An antibody Fv against a Flavobacterium response regulator receiver domain

The binder covers a largely hydrophobic helix and the neighbouring polar loops and strands of a Flavobacterium response regulator receiver domain-containing protein. Every structure and binding effect here is computed, not measured.

Target: MKKHIFIIDDDPISIIILKKNLELIAISEEIVTFSNGKDAFNHLEKEYLKNEQYVIFLDINMPEMNGWEFLNKVEHLITSQNTSIYLLTSSINKADMEKAKQFLLIEKYLSKPICKEVLIEIKEKNKL

Starting design: VH: EVQLVESGGGLVKPGGSLKLSCAASGFTDGIYIESWVRQTPEKRLEWVAMINADEDFRYYPDSVKGRFTISRDNAKNTLYLQMSSLRSEDTAMYYCARTEYPEPSQYWGQGTLVTVSA VL: DIQMTQSPASQSASLGESVTITCLASQTVENELAWYQQKPGKSPQLLIYAIDNLEDGVPSRFSGSGSGTKFSFKISSLQAEDFVSYYCQQSYKLPYTFGGGTKLEIK

Predicted complex (target, then binder):
Amino acid sequence: MKKHIFIIDDDPISIIILKKNLELIAISEEIVTFSNGKDAFNHLEKEYLKNEQYVIFLDINMPEMNGWEFLNKVEHLITSQNTSIYLLTSSINKADMEKAKQFLLIEKYLSKPICKEVLIEIKEKNKL
Amino acid sequence: EVQLVESGGGLVKPGGSLKLSCAASGFTDGIYIESWVRQTPEKRLEWVAMINADEDFRYYPDSVKGRFTISRDNAKNTLYLQMSSLRSEDTAMYYCARTEYPEPSQYWGQGTLVTVSA
Amino acid sequence: DIQMTQSPASQSASLGESVTITCLASQTVENELAWYQQKPGKSPQLLIYAIDNLEDGVPSRFSGSGSGTKFSFKISSLQAEDFVSYYCQQSYKLPYTFGGGTKLEIK
């Protein structure tokens, strides 16, 4: 089964940190990055396959299409059966934590930067 | 002991060019961003260039974009700043800096002075 | 660009007193706010990152607080070595930007 790792974040420093951390825990899958939700949505709309696995790291705060808007747009396109979304924030917010529970696609709500132990858990859970 | 040492500053006329170097020693492997930060005579601080270790990310603010180029020589563990089309407002102390992640540790050199004067 | 407005530009105080420096961001920077110290003739040094996290080796008399657009930096029980310059900086959006600085002077 082909496995995809996406990072969707408008902050290039956050992308670099997360991508390198994934490489340091021996993630061998290709990591595809998007600087906004619109480009990520367009890619999934064209390329998403229900028989392939997707692990998506999604930042909440992005211009134009934020993480919540992205989630709403993809909810009819992708399924939690083959897709796990890790929602990221720089600042933990109780209202956003409760809002995240409303989305079946969201596996966890996490603060940036994600520590190594949590990334190892994500790797193991998704069999990466 | 970790250390960053800048060199290459000096006096240059407007429109001229200058290349700064920053030699790094004592650092271990990790996730980092290296930068040039300048401090004007008015004591204002400005990030003027950033690069990652893999050199697939570079950033410049509009004030220097197109005139400054950041680069690395990974074999020498040395950071560079090529400056061209220099203006009087580029007069500053230029520091190299390195931020390590994920818990940020930050290291700075002592700076090298660039003076742009007719 | 995100403008950081730092106040005051200078502050006089005596040994053992406390001082507070304020930074206002032109838009939210969430928790991506840092404080730097700069001694005369030296490079800036990071003291506090992510609002209130002290770098290793930074004395506990330094503290930070705030959120979103308004941030404060406090030094309790001022020591002689604390009478130097301080800067805030946001790292939420490139270009990262500094406040204008505060010079702390002994009375």
């Amino acid at each position: 089964m082909k496995k995809h790792i996406f990072i969707i974040d408008d902050d290039p420093i956050s992308i670099i940190i997360l991508k390198k951390n994934l490489e340091l825990i021996a993630i061998s899958e290709e990591i595809v990055t998007f600087s906004n939700g619109k480009d990520a949505f367009n890619h999934l709309e064209k390329e998403y396959l229900k028989n392939e696995q997707y692990v998506i790291f999604l930042d909440i705060n992005m211009p134009e299409m934020n993480g919540w808007e992205f989630l709403n747009k993809v909810e009819h396109l992708i399924t939690s059966q083959n897709t796990s979304i890790y929602l990221l924030t720089s600042s933990i917010n109780k209202a956003d934590m409760e809002k995240a529970k409303q989305f079946l696609l969201i596996e966890k709500y996490l603060s940036k930067p994600i520590c190594k132990e949590v990334l190892i858990e994500i790797k193991e859970k998704n069999k990466l | 002991e970790v250390q960053l040492v800048e060199s290459g500053g000096g006096l240059v006329k407007p429109g001229g060019s200058l290349k700064l170097s920053c030699a790094a020693s004592g650092f271990t492997d990790g996730i980092y961003i290296e930068s040039w930060v300048r401090q004007t005579p008015e004591k204002r601080l400005e990030w003027v260039a950033m690069i990652n270790a893999d050199e697939d990310f570079r950033y410049y603010p509009d004030s220097v974009k197109g005139r400054f180029t950041i680069s690395r020589d990974n074999a020498k563990n040395t950071l560079y700043l090529q400056m061209s089309s220099l203006r009087s407002e580029d007069t500053a102390m230029y520091y190299c800096a390195r931020t390590e992640y994920p818990e940020p540790s930050q290291y700075w050199g002592q700076g090298t002075l660039v003076t742009v004067s007719a | 660009d995100i403008q950081m407005t730092q106040s005051p530009a200078s502050q006089s105080a005596s040994l053992g007193e406390s001082v507070t420096i304020t930074c206002l961001a032109s838009q939210t920077v969430e928790n991506e706010l840092a404080w730097y110290q700069q001694k005369p003739g030296k490079s800036p040094q990071l003291l506090i990152y992510a609002i209130d996290n002290l770098e290793d080796g930074v004395p506990s008399r330094f503290s930070g607080s705030g959120s979103g657009t308004k941030f404060s930096f406090k030094i309790s029980s001022l020591q002689a070595e604390d009478f130097v310059s301080y800067y805030c900086q946001q790292s939420y959006k490139l270009p990262y930007t500094f406040g204008g600085g505060t010079k702390l002077e002994i009375k």

Binder residues are marked HC (heavy chain) or LC (light chain), and unmarked residues are the target's. Numbering is sequential along each chain.

What does LC Tyr96 to Glu do to the interaction? It is predicted to loosen it. The CDR-L3 tyrosine grazes Asp11 and Ile13, while glutamate grazes only Ile13. LC Glu32 ends up near Asp11, so the acidic surroundings may suit another negative charge poorly.

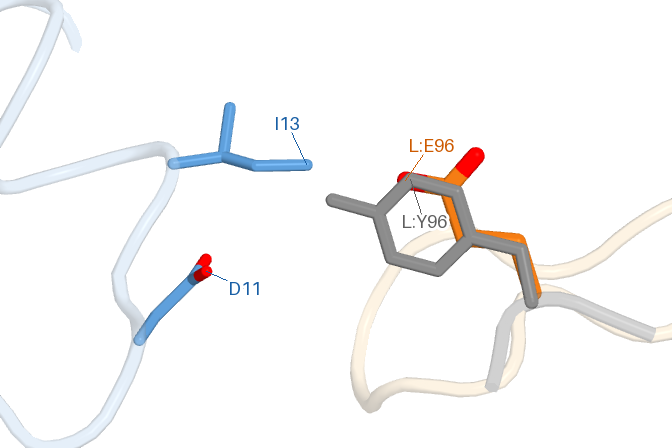
LC Tyr96 to Glu beside Asp11 and Ile13, with the old side chain gray, the new one orange and target residues blue. Dashes in these pictures mark polar contacts in a single prediction; a bond that most other predictions lack is treated as absent in the text.

Can HC Asn52 to Met out-bind the best design so far? No, it falls short in the prediction. Either CDR-H2 side chain rests against Ile16, and a hydrogen bond to Ser90 passes from LC Glu30 to LC Glu32. The contacts leave the drop unexplained.

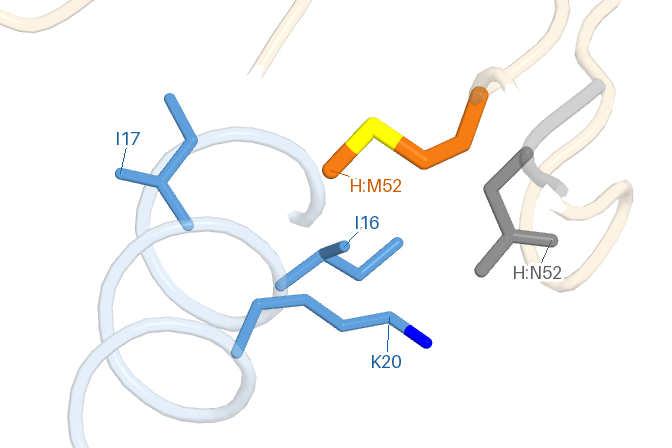
HC Asn52 to Met with Ile16, Ile17 and Lys20.

Is the interaction likely to be reinforced by HC Ile31 to Tyr? No, it is likely undermined, and severely. This CDR-H1 isoleucine nestles against Ile17, Lys20, Asn21 and Leu24. The mutant cannot be placed reliably, perhaps because an aromatic ring fits that spot poorly.

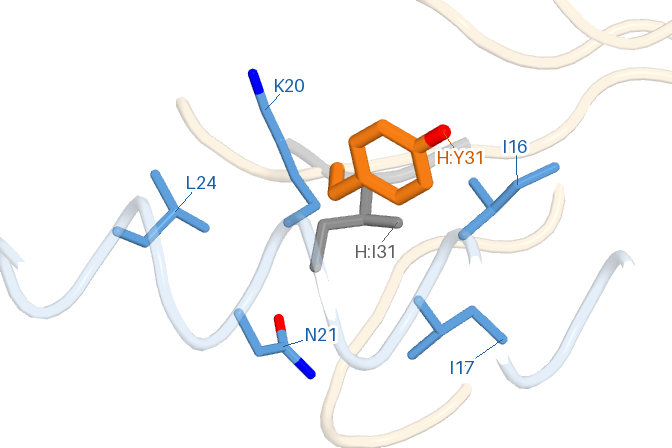
HC Ile31 to Tyr with Ile16, Ile17, Lys20, Asn21 and Leu24.

How about HC Tyr101 to Glu: good idea or bad idea for binding? Bad idea; predicted binding drops sharply. The CDR-H3 tyrosine lies against Ile17, and with glutamate no dependable arrangement emerges. A carboxylate is probably a poor cover for that greasy side chain.

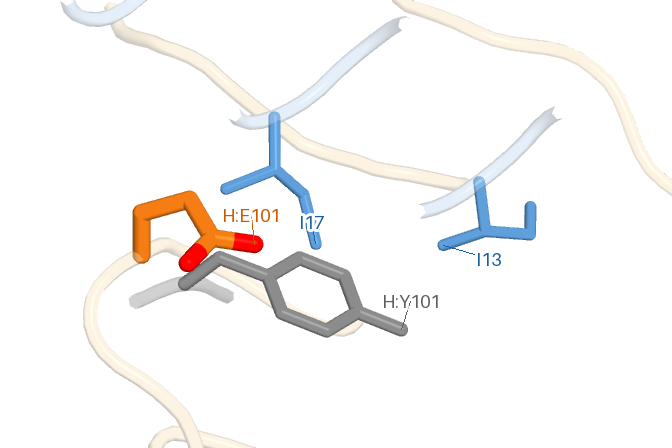
HC Tyr101 to Glu, laid onto the earlier design's pose, with Ile13 and Ile17.

Would HC Phe57 to His compromise the binder's hold? Yes, the computed hold weakens greatly. This CDR-H2 phenylalanine covers Pro12, Ile13 and Ile16, whereas the mutant's position is uncertain. Histidine's smaller, more polar ring seems ill suited to so hydrophobic a patch.

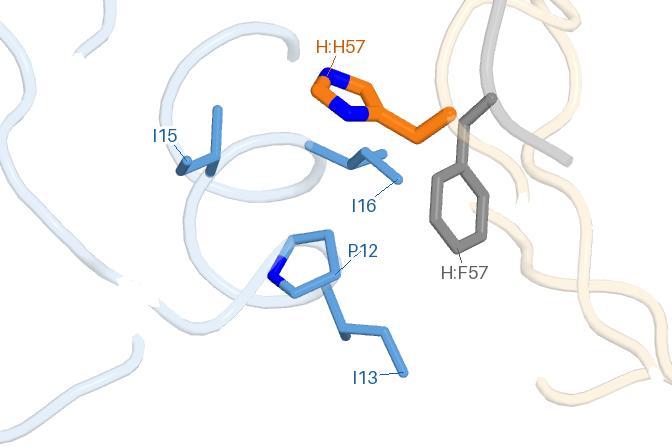
HC Phe57 to His with Pro12, Ile13, Ile15 and Ile16.

Could you tell me whether LC Tyr96 to Ile improves affinity? No, predicted affinity drops. Isoleucine keeps no lasting contact with the target. HC Ile33 and HC Phe57 both leave Ile13, and LC Glu30 loses its bond to Ser90. Since glutamate also fares worse here, the tyrosine may support its neighbours despite its light touch.

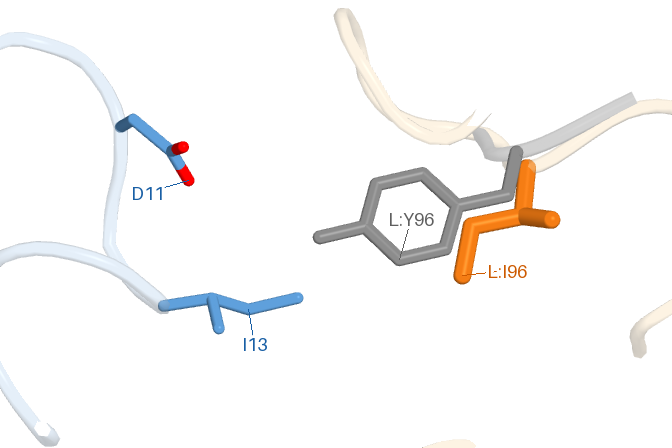
LC Tyr96 to Ile with Asp11 and Ile13.

What does LC Glu30 to Thr do to the interaction? The modelled interaction loosens. The CDR-L1 glutamate hydrogen-bonds to Asn61 and Ser90, while threonine only brushes Ser90. It may be too short to reach Asn61.

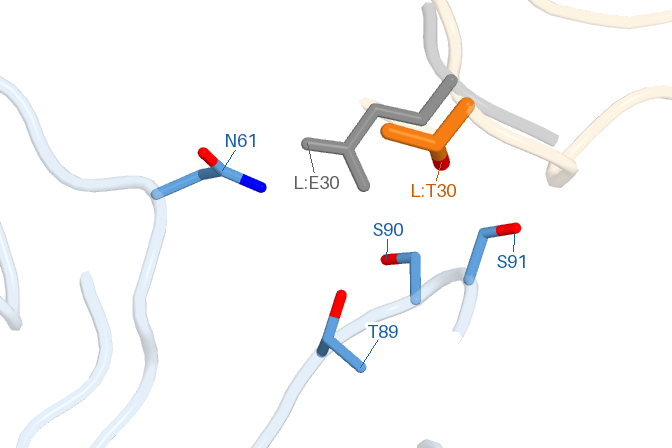
LC Glu30 to Thr with Asn61, Thr89, Ser90 and Ser91.

Can HC Ile31 to Trp out-bind the best design so far? No, the prediction is roughly a tie. The binder sits differently: tryptophan keeps Asn21 and Leu24 but trades Ile17 and Lys20 for Ile25, Cys115, Lys116 and Leu119. As with tyrosine, the original seating apparently struggles with a large ring, though this one finds an alternative. HC Ile31 stays.

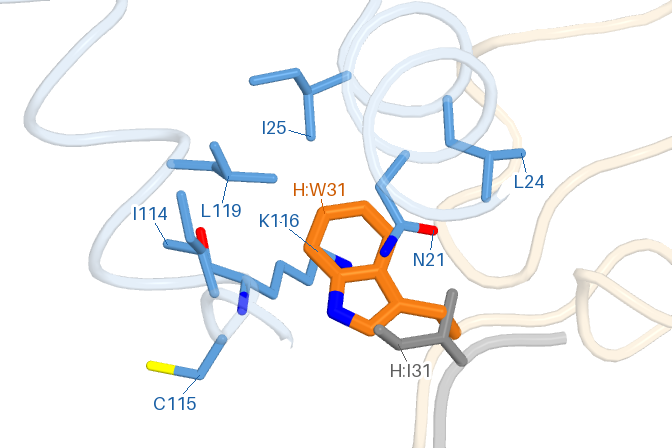
HC Ile31 to Trp, the old binder laid onto the new pose, with Asn21, Leu24, Ile25, Cys115, Lys116 and Leu119.

Is the interaction likely to be reinforced by HC Ala53 to Gln? Yes, likely reinforced. Alanine has no regular partner on the target, while glutamine lies along Lys20, which already forms a salt bridge with HC Asp54. Its extra length plausibly covers more of the lysine. This mutant becomes the best design so far.

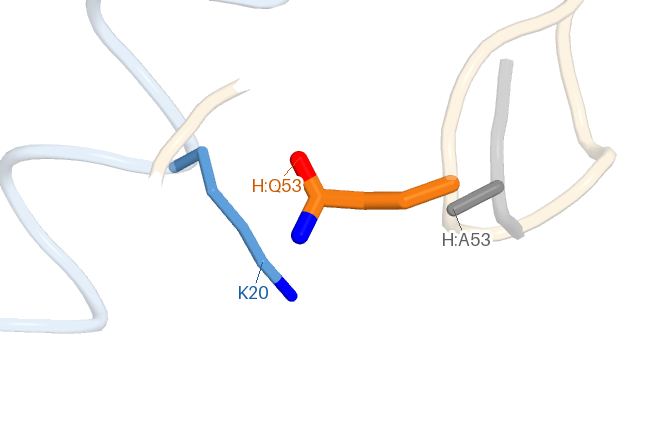
HC Ala53 to Gln with Lys20.

Is HC Tyr101 to Arg a good idea or a bad idea for binding? Bad idea; computed binding falls steeply. The ring against Ile17 is gone, and the complex cannot be modelled with any certainty. Either charge fares badly here, suggesting that Ile17 needs an uncharged, hydrophobic partner.

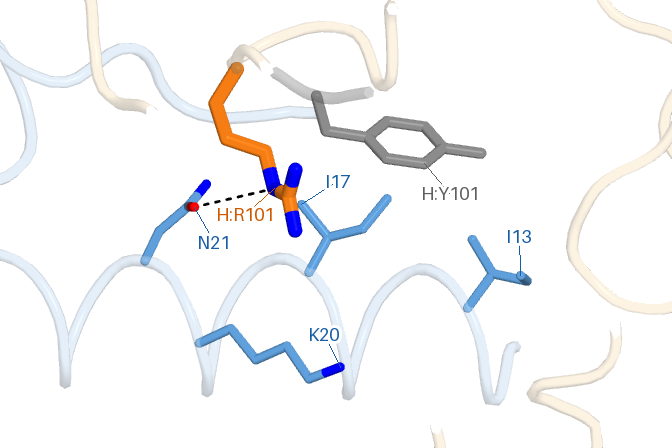
HC Tyr101 to Arg with Ile13, Ile17, Lys20 and Asn21.

Would LC Glu30 to Leu compromise the hold? Unlikely; the predicted hold stays about the same. Leucine gives up the hydrogen bonds to Asn61 and Ser90 but still leans on Asn61, which threonine does not. A snug fit there may matter more than the bonds. The glutamate is kept.

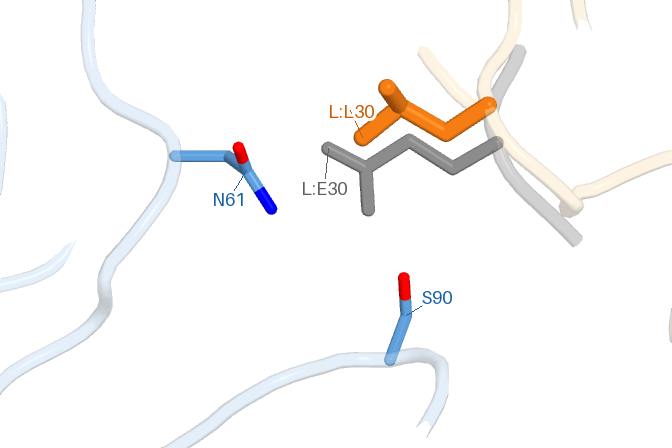
LC Glu30 to Leu with Asn61 and Ser90.

Could you tell me whether LC Glu32 to Tyr improves affinity? Yes, predicted affinity improves. Glutamate merely skims Ser90, whereas tyrosine settles against it, although HC Ile33 slips off Ile16. The ring probably fills space better, and it removes a negative charge from near an acidic loop. This change is carried forward with HC Gln53.

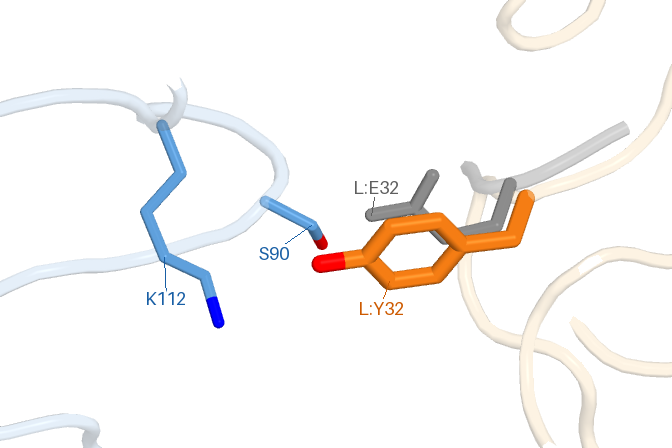
LC Glu32 to Tyr with Ser90 and Lys112.

What does LC Tyr92 to Arg do to the interaction? It is predicted to tighten it. The CDR-L3 tyrosine makes no sustained contact, but arginine forms a salt bridge with Asp10 and a hydrogen bond to the Asn61 backbone. LC Tyr32 gains a hydrogen bond to Lys112, while LC Glu30 loses its bond to Asn61. A long, positive side chain seems to complement the acidic loop, and it joins the best design so far.

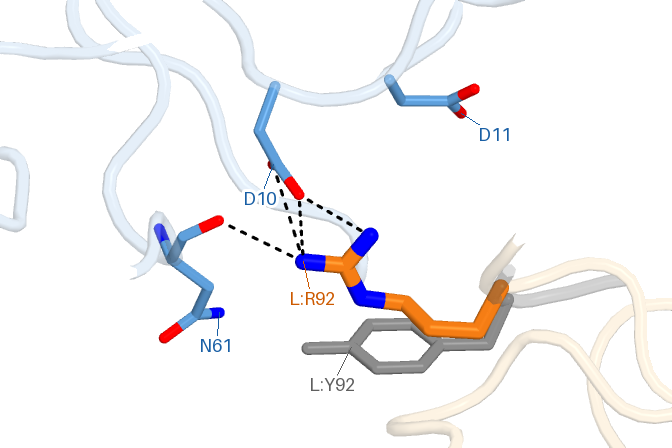
LC Tyr92 to Arg with Asp10, Asp11 and Asn61.

Can LC Glu30 to Tyr out-bind the best design so far? No, it is computed to fall short. Tyrosine stays against Asn61 but loses the hydrogen bond to Ser90. Leucine does likewise without penalty in an earlier design, so the ring's bulk or its new neighbours may be responsible.

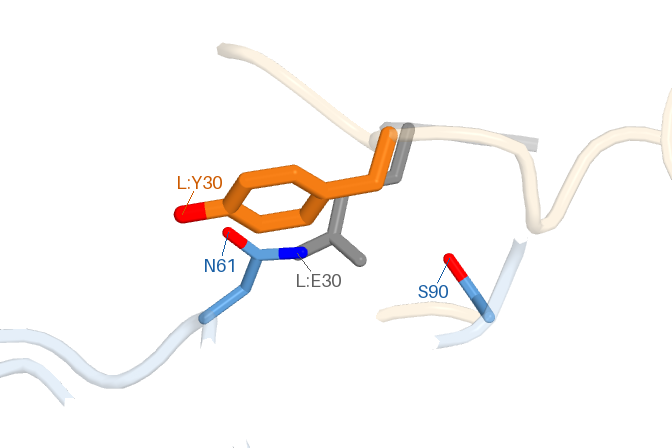
LC Glu30 to Tyr with Asn61 and Ser90.

Is the interaction likely to be reinforced by HC Asn52 to Ile? No, it is likely undermined by a wide margin. Isoleucine adds Ile13 to the Ile16 contact and HC Glu55 gains a salt bridge with Lys20, but HC Ile31 leaves Ile17. These contacts hardly account for so large a drop. Taken with methionine, the result hints that the small, polar asparagine helps shape its loop.

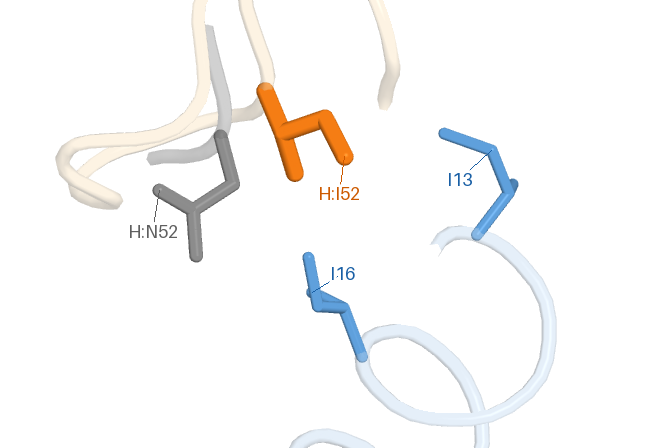
HC Asn52 to Ile with Ile13 and Ile16.

The best design overall combines HC Ala53 to Gln, LC Glu32 to Tyr and LC Tyr92 to Arg. It is predicted to bind far better than the start, with a confidently modelled interface.

Final design: VH: EVQLVESGGGLVKPGGSLKLSCAASGFTDGIYIESWVRQTPEKRLEWVAMINQDEDFRYYPDSVKGRFTISRDNAKNTLYLQMSSLRSEDTAMYYCARTEYPEPSQYWGQGTLVTVSA VL: DIQMTQSPASQSASLGESVTITCLASQTVENYLAWYQQKPGKSPQLLIYAIDNLEDGVPSRFSGSGSGTKFSFKISSLQAEDFVSYYCQQSRKLPYTFGGGTKLEIK

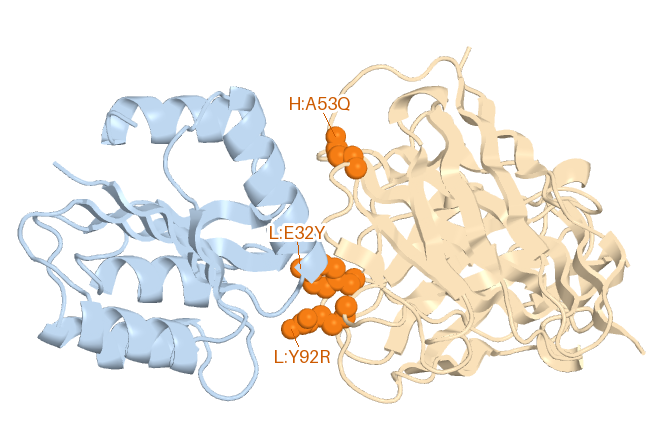
The final complex, target pale blue and binder pale orange, with side chains that differ from the start as orange spheres.

So what does this target want? Along the helix, the predictions favor hydrophobic cover: HC Phe57 over Pro12, Ile13 and Ile16, HC Tyr101 on Ile17, and compact HC Ile31 between Ile17 and Leu24. At Lys20 they favor HC Gln53 beside acidic HC Asp54. On the polar side, they favor positive LC Arg92 facing Asp10, aromatic LC Tyr32 at Ser90 and Lys112, and a medium-length side chain at LC position 30 against Asn61.

They argue against charge at HC position 101, histidine at HC 57, tyrosine at HC 31, and threonine or tyrosine at LC 30. They also favor keeping HC Asn52 and LC Tyr96, whose contacts look modest but whose tested replacements all lower predicted binding.